# Editing a minibinder against anaerobic ribonucleoside-triphosphate reductase-activating protein

The starting design is a 68-residue minibinder that rests its second and third helices against its target, anaerobic ribonucleoside-triphosphate reductase-activating protein.

Target sequence: MKVKIASIQKNRYEDGPGIRLTVFFQGCNVKCKGCHNSEIQDIRTGREYEVKKLCDEIMSYNLPVKKITISGGEPLMQKEALEEFINEMHEKDFEIALYTSYDFKDVSRNILKKLKYLKVGKYMHELRIQGKFFGSSNQKFYSLKNGEIVNEN

Starting binder: GMTIDEAMRMFAREYADHVRRNGNPLPGFPDVFANVLLQLRKMGASESFIERVDDRFSERMDELRRRL

Folding the sequences together gives this model.
């Protein structure tokens, strides 16, 4: 299945615990003031990949650790492609973090069971904070095990 | 074999050398650490050991992030 990607960036440490590959999904239907990813809102401008070929390309990167963060605009706008991508990367033993502007309840159980970390909530510049993996105090960062919250960071 | 503390000291040395050569530590910090992890693999370290070193790095970065 096809997926629209804005960018892929190696060696990120601000997008979750450890040195991570961050995959920025293209497109966002959520409007928020001060969103630092606002330039990737138009899904029409993203690069299109076949999901399995994208996963093969990631495997070729020789990453230092198998840790990936899925972010971007809003990955849940491409829910079916997101599920396939998470399934493929989970089968390849990647530790997966998902960043979404939606709420915890909006993330399917099939996705939740394959995540190590989940960040939820819209970025709100007026509530901005430092020293966390999320940018504003209304956001939550969860550690998950088998789809259940085991810690809030 | 090499301990996690020895790997972290290896990183500290490489990072200090990076800062001395380049004068700008922040843009290069993750790249230096990623290169140290890849060097551990080349030296025969297991993937689980490399992941444990990365976890220790994450703990250190969380401490620094909380101070800011």
């Amino acid at each position: 299945m096809k997926v629209k990607i804005a960018s892929i960036q190696k060696n990120r440490y601000e997008d979750g615990p450890g040195i991570r590959l961050t995959v920025f999904f293209q497109g966002c239907n959520v409007k928020c003031k001060g969103c630092h990813n606002s330039e990737i809102q138009d899904i029409r401008t993203g690069r299109e990949y076949e999901v399995k070929k994208l996963c093969d390309e990631i495997m070729s990167y020789n990453l230092p650790v198998k840790k990936i963060t899925i972010s971007g605009g809003e990955p849940l706008m491409q829910k079916e492609a997101l599920e396939e991508f998470i399934n493929e990367m989970h089968e390849k033993d990647f530790e997966i973090a998902l960043y979404t502007s939606y709420d915890f309840k909006d993330v399917s159980r099939n996705i939740l069971k394959k995540l190590k970390y989940l960040k939820v909530g819209k970025y709100m510049h007026e509530l901005r904070i430092q020293g966390k993996f999320f940018g504003s105090s209304n956001q939550k960062f969860y550690s998950l095990k088998n789809g259940e919250i085991v810690n809030e960071n | 074999g090499m301990t996690i503390d020895e790997a972290m000291r290896m990183f500290a040395r490489e990072y200090a050398d990076h800062v001395r050569r380049n004068g700008n530590p922040l843009p290069g910090f993750p790249d230096v650490f990623a290169n140290v992890l890849l060097q551990l693999r080349k030296m025969g370290a297991s993937e689980s050991f490399i992941e444990r070193v990365d976890d220790r790095f994450s703990e250190r970065m969380d401490e620094l992030r909380r101070r800011l």

Helix 2 lays nonpolar side chains on target Tyr13, Ile19 and Pro64, while helix 3 covers target Gly18 and forms salt bridges with target Lys67. All structures and outcomes here are computed predictions, not measurements. Edited residues always belong to the binder.

## Leu38→Phe and Arg65→Gln

Q: Leu38 in helix 2 touches target Pro64, and Arg65 in helix 3 touches target Gly131 and Phe133. Is this mutant an improvement or a regression?

A: A predicted regression. Phe38 spreads across target residues 62–64, Gln65 makes little contact, and binder Arg41 loses hydrogen bonds to target Asn62 and Leu63. The ring may displace Arg41, though either edit could be responsible.

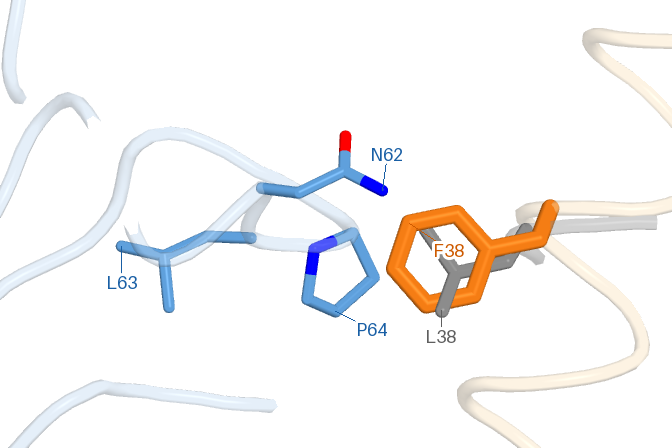
Leu38→Phe, with the old side chain gray, the new one orange, and target Asn62, Leu63 and Pro64 blue. Only one of the repeated predictions is pictured each time, with dashes for its possible hydrogen bonds; the description keeps to bonds found in a majority of the models.

## Leu26→Met, Ala34→Arg, Ile50→Ala and Asp54→Tyr

Q: Asp54 in helix 3 pairs with target Lys67 and hydrogen-bonds to the target's Ile19 backbone; the others make little or no contact. Will this mutant bind less tightly?

A: Yes, far less tightly in the prediction. No reliable pose emerges. Losing the aspartate's polar bonds is one plausible cause.

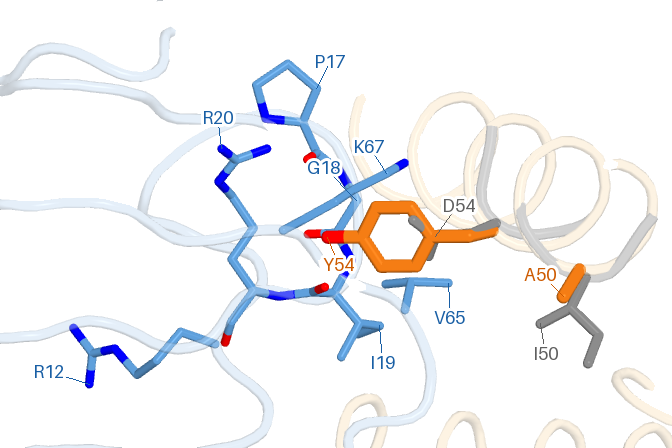
Asp54→Tyr and Ile50→Ala, laid onto the earlier pose, near target Ile19, Val65 and Lys67.

## Phe33→Val and Ser58→Ile

Q: Phe33 in helix 2 lies against target Ile19, and Ser58 in helix 3 hydrogen-bonds to the target's Gly18 backbone. What verdict would you give these edits?

A: Unfavourable; predicted binding falls sharply. Val33 meets target Tyr13 and Ile19, and Ile58 meets target Pro17 and Gly18, but binder Arg41 loses its bond to target Asn62. Both newcomers branch near the backbone, which may suit these helices poorly.

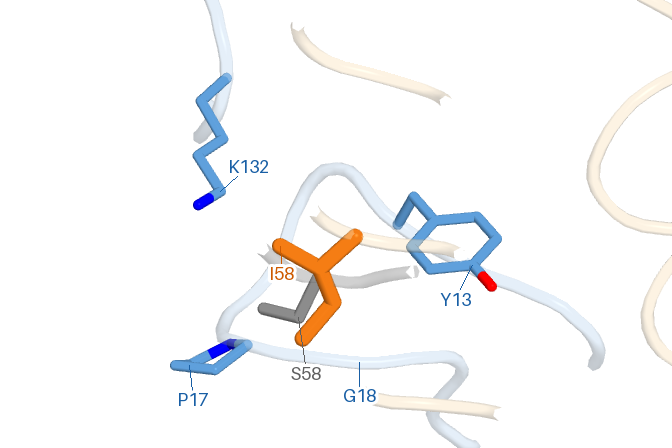
Ser58→Ile beside target Tyr13, Pro17 and Gly18.

## Ser58→Ala

Q: This edit removes the hydroxyl that bonds to target Gly18. Does it strengthen the binder's hold?

A: Yes, modelled binding strengthens, and this mutant becomes the current lead. Ala58 nestles against target Pro17. A small, nonpolar, helix-favouring residue apparently outweighs the hydrogen bond.

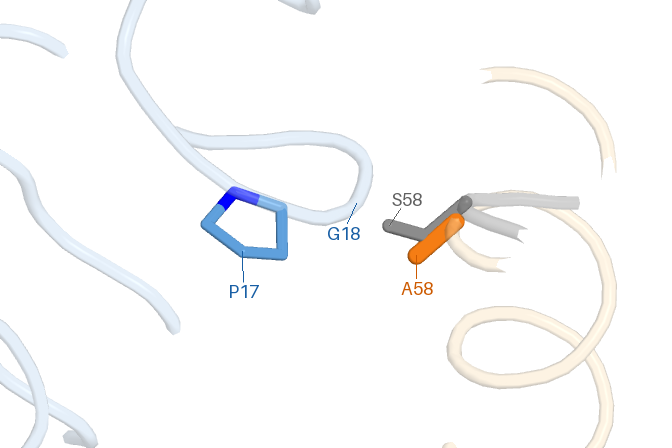
Ser58→Ala beside target Pro17 and Gly18.

## Phe33→Met, Leu37→Ile, Leu38→Tyr and Leu68→Asn

Q: Phe33 touches target Ile19, Leu37 and Leu38 touch target Pro64, and terminal Leu68 has no steady partner. What do these edits do to affinity?

A: They greatly reduce predicted affinity, leaving the binder's placement uncertain. Reshaping so much of helix 2's nonpolar face probably spoils its fit.

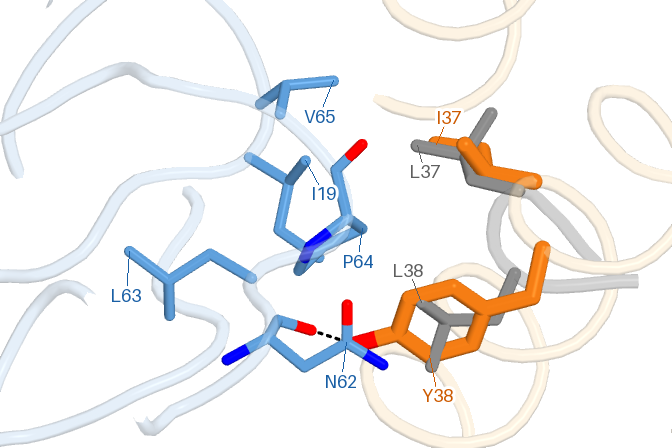
Leu38→Tyr and Leu37→Ile near target Ile19, Pro64 and Val65.

## Leu26→Lys and Pro30→Gly

Q: Early in helix 2, Leu26 has no steady contact, while Pro30 now rests on target Tyr13. True or false: these edits weaken binding.

A: False; computed binding is stronger, and both edits join the current lead. Lys26 stays free, and Gly30 only grazes target Asn11, Tyr13 and Ile19. Removing the proline ring may ease a tight fit, although neither edit is tested alone.

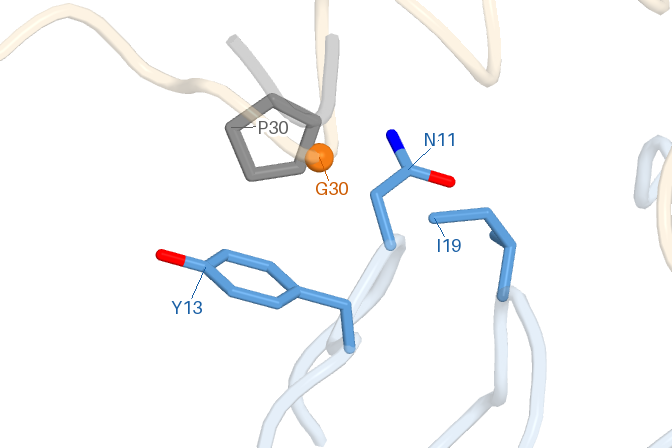
Pro30→Gly beside target Asn11, Tyr13 and Ile19.

## Gly28→Pro, Arg41→Gln, Glu47→Asp and Arg60→Glu

Q: Arg41 in helix 2 hydrogen-bonds to target Asn62 and the backbone of target Leu63 and Pro64. Glu47 brushes that proline, and the others lack steady contacts. Improvement or regression?

A: A regression in predicted binding. Gln41 keeps only the backbone bond to target Pro64, and Asp47 loses touch. Glutamine probably lacks the reach and donors to sustain arginine's network, though the other edits may contribute.

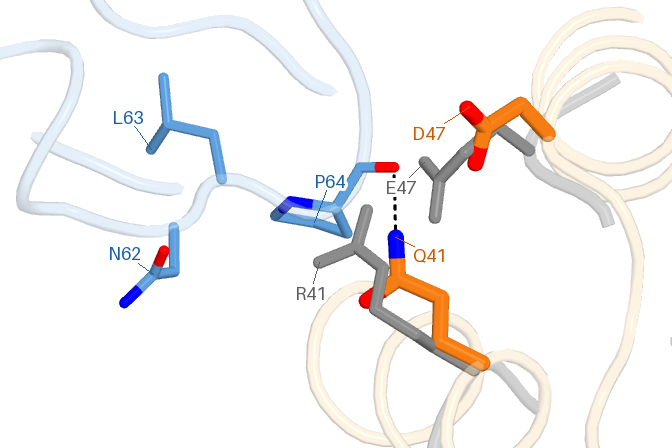
Arg41→Gln and Glu47→Asp near target Asn62, Leu63 and Pro64.

## Asn35→Asp

Q: Asn35 in helix 2 has no steady partner. Will the target be bound less tightly after this edit?

A: No, about equally tightly by prediction, so the current lead stays. Asp35 also finds no partner, which may explain why its charge is tolerated.

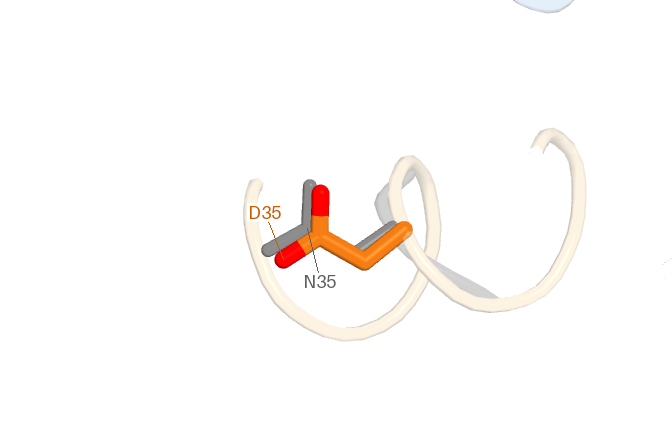
Asn35→Asp, with no target residue close enough to draw.

## Asp31→Thr, Leu38→Phe, Met61→Gly and Leu68→Ile

Q: Asp31 hydrogen-bonds to target Asn11, while Leu38, Met61 and Leu68 touch target Pro64, Tyr13 and Gly131, respectively. What is your verdict on this mutant?

A: Unfavourable; expected binding goes down. Thr31 loses the hydrogen bond, and Gly61 and Ile68 lose contact. Phe38 again coincides with binder Arg41 releasing target Asn62 and Leu63, adding to the suspicion that the ring interferes.

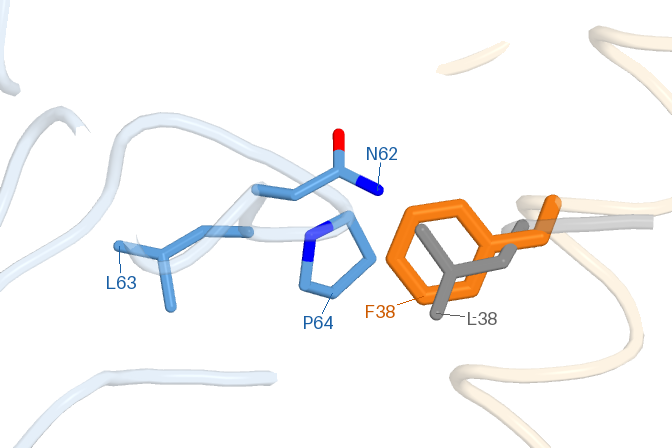
Leu38→Phe beside target Asn62, Leu63 and Pro64.

## Gly28→Ala

Q: Gly28 in helix 2 makes no lasting target contact. Does alanine strengthen the hold?

A: No, predicted binding stays roughly level, and the edit is dropped. The added methyl group seems to have nothing on the target to meet.

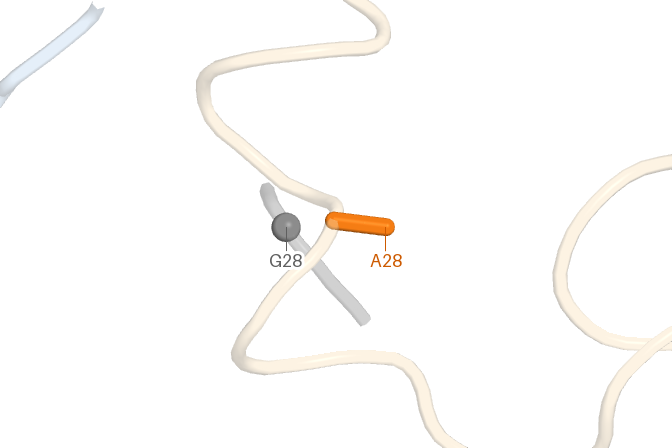
Gly28→Ala, with no target residue near enough to show.

## Gly30→Leu

Q: Gly30 skims target Asn11, Tyr13 and Ile19. What does leucine do to affinity?

A: It sharply reduces computed affinity, and no dependable pose is found. The helix probably passes too close to the target here to admit a bulky side chain.

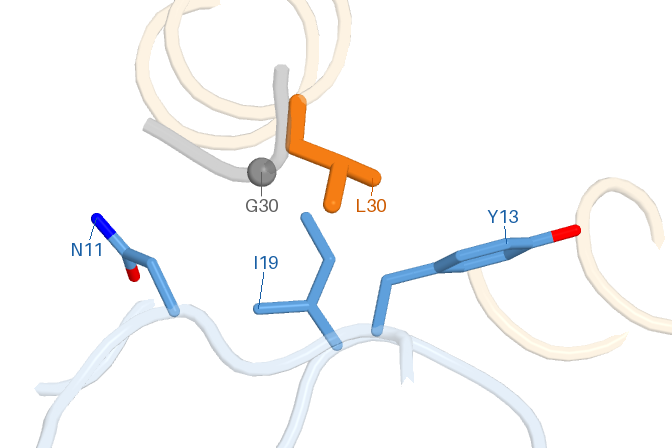
Gly30→Leu near target Asn11, Tyr13 and Ile19.

## Leu37→Ala

Q: Leu37 in helix 2 presses against target Pro64. True or false: this edit weakens binding.

A: True; predicted binding becomes much weaker. Ala37 still touches that proline, but binder Leu38 no longer does. The larger side chain likely supports the whole nonpolar patch.

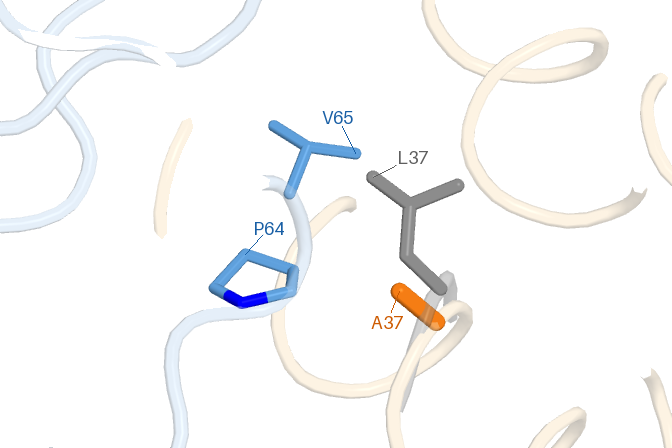
Leu37→Ala beside target Pro64 and Val65.

## Glu51→Asp

Q: Glu51 in helix 3 sits near the like-charged target Glu95. Is shortening it an improvement or a regression?

A: Neither; modelled binding is on par, and Glu51 stays. Asp51 avoids the close charge and only brushes target Val65, suggesting that the repulsion costs little.

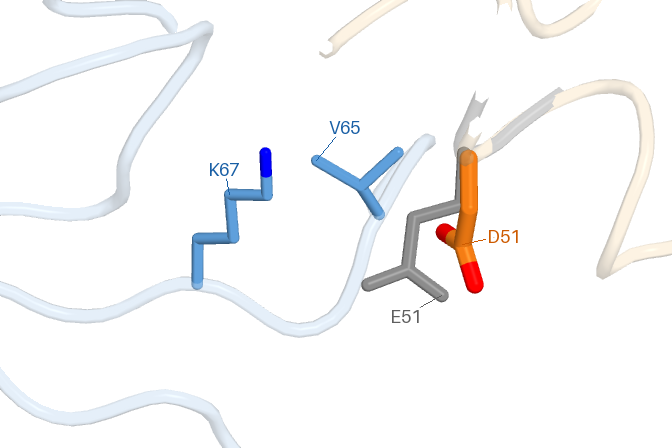
Glu51→Asp near target Val65 and Lys67.

## Glu14→Arg, Asp17→Ala, Phe29→Ile and Leu64→Ala

Q: Of these residues, only Phe29 in helix 2 has a steady partner, target Tyr13. Will this mutant bind less tightly?

A: No, it is predicted to bind about as tightly, and the current lead stands. Ile29 keeps the contact, so an aromatic ring appears unnecessary there.

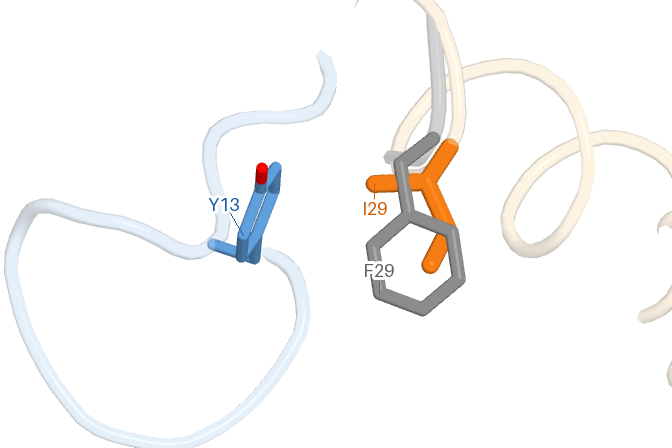
Phe29→Ile beside target Tyr13.

## Glu47→Asp, Glu51→Leu, Asp54→Lys and Phe57→Trp

Q: Along helix 3, Glu47 grazes target Pro64, Glu51 neighbours target Glu95, Asp54 pairs with target Lys67, and Phe57 covers target Tyr13, Gly18 and Ile19. What verdict do these edits earn?

A: Unfavourable; predicted binding drops steeply, with no trustworthy pose. Lys54 would put a positive charge beside target Lys67, and tryptophan may crowd its site, but their effects cannot be separated.

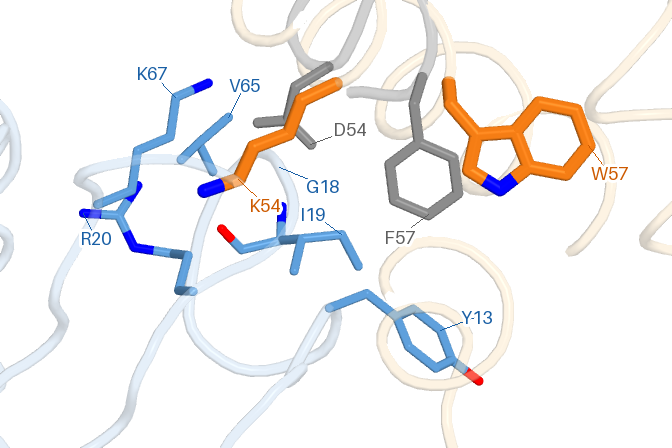
Asp54→Lys and Phe57→Trp, laid onto the earlier pose, near target Tyr13, Ile19 and Lys67.

## Asn24→Pro, Pro25→Ser, Asp31→Asn and Leu64→Ala

Q: Asp31 in helix 2 bonds to target Asn11; loop residues Asn24 and Pro25, like Leu64 in helix 3, lack steady contacts. What happens to affinity in this mutant?

A: Predicted affinity rises, and all four edits enter the current lead. Ser25 hydrogen-bonds to target Glu39, while Asn31 keeps its old partner and adds that glutamate's backbone. Unlike aspartate, asparagine can donate a side-chain hydrogen bond. Engaging this target loop plausibly explains the gain, though no edit is isolated.

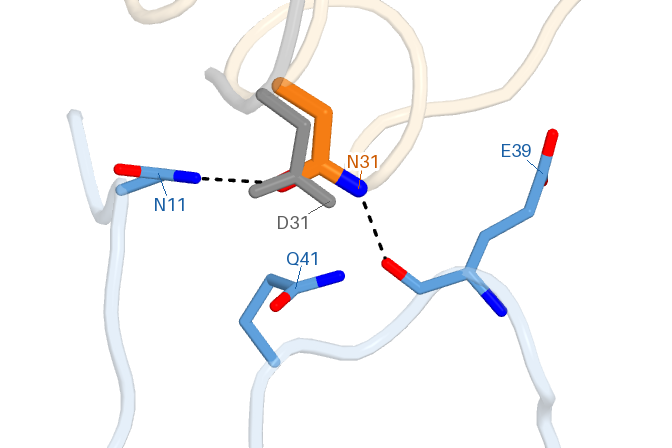
Asp31→Asn, with the old binder laid onto the new pose, near target Asn11, Glu39 and Gln41.

## Pro27→Asn and Asp54→Ser

Q: Pro27 in helix 2 now rests on target Glu39 and Ile40, and Asp54 bonds to target Ile19 and Lys67. True or false: these edits weaken binding.

A: True, as modelled. Asn27 loses contact, Ser54 keeps neither bond, and binder Arg41 releases target Asn62. Short, uncharged serine is probably a poor substitute for aspartate.

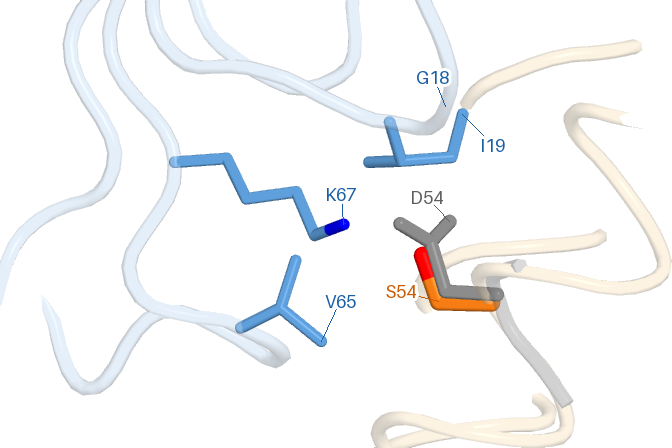
Asp54→Ser near target Gly18, Ile19, Val65 and Lys67.

## Pro27→Glu

Q: Does replacing only Pro27, which touches target Glu39 and Ile40, strengthen the hold?

A: No, expected binding barely shifts, and the edit is not kept. Glu27 gives up those contacts at little apparent cost, pointing to Asp54→Ser as the likelier cause of the previous loss.

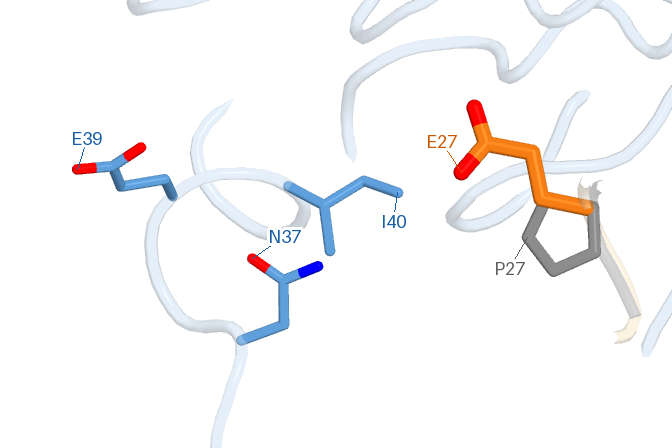
Pro27→Glu near target Asn37, Glu39 and Ile40.

## The final design and what the target wants

The best design carries Asn24→Pro, Pro25→Ser, Leu26→Lys, Pro30→Gly, Asp31→Asn, Ser58→Ala and Leu64→Ala. It is predicted to bind far better than the start, with a confidently modelled interface.

Final binder: GMTIDEAMRMFAREYADHVRRNGPSKPGFGNVFANVLLQLRKMGASESFIERVDDRFAERMDEARRRL

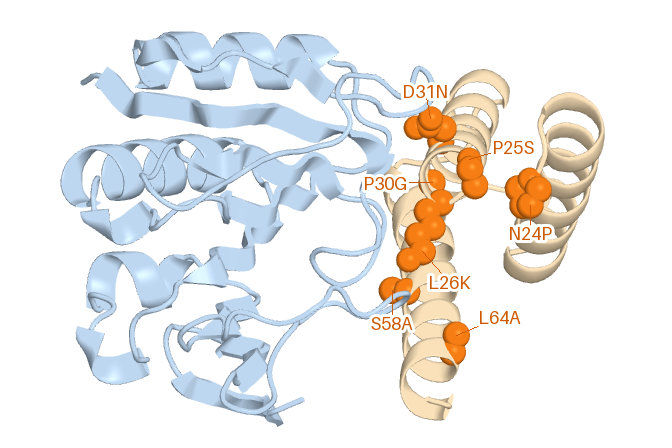
The final complex, with the target pale blue, the binder pale orange and side chains that differ from the start as orange spheres.

The predictions favour a nonpolar face, with binder Leu37 and Leu38 on target Pro64, and binder Phe33 and Phe57 around target Ile19. Of these, the evidence for Leu37 is most direct. They also favour polar anchors: a long hydrogen-bond donor at binder position 41 for target residues 62–64, aspartate at 54 for target Lys67 and Ile19, and probably neutral donors at 25 and 31 for target Glu39.

Binder positions 30 and 58 fare best when small, as glycine and alanine. The clearest things to avoid are bulk at 30 and truncation at 37. Mutants with several edits also argue against aromatic rings at 38, shortening Arg41 and replacing Asp54.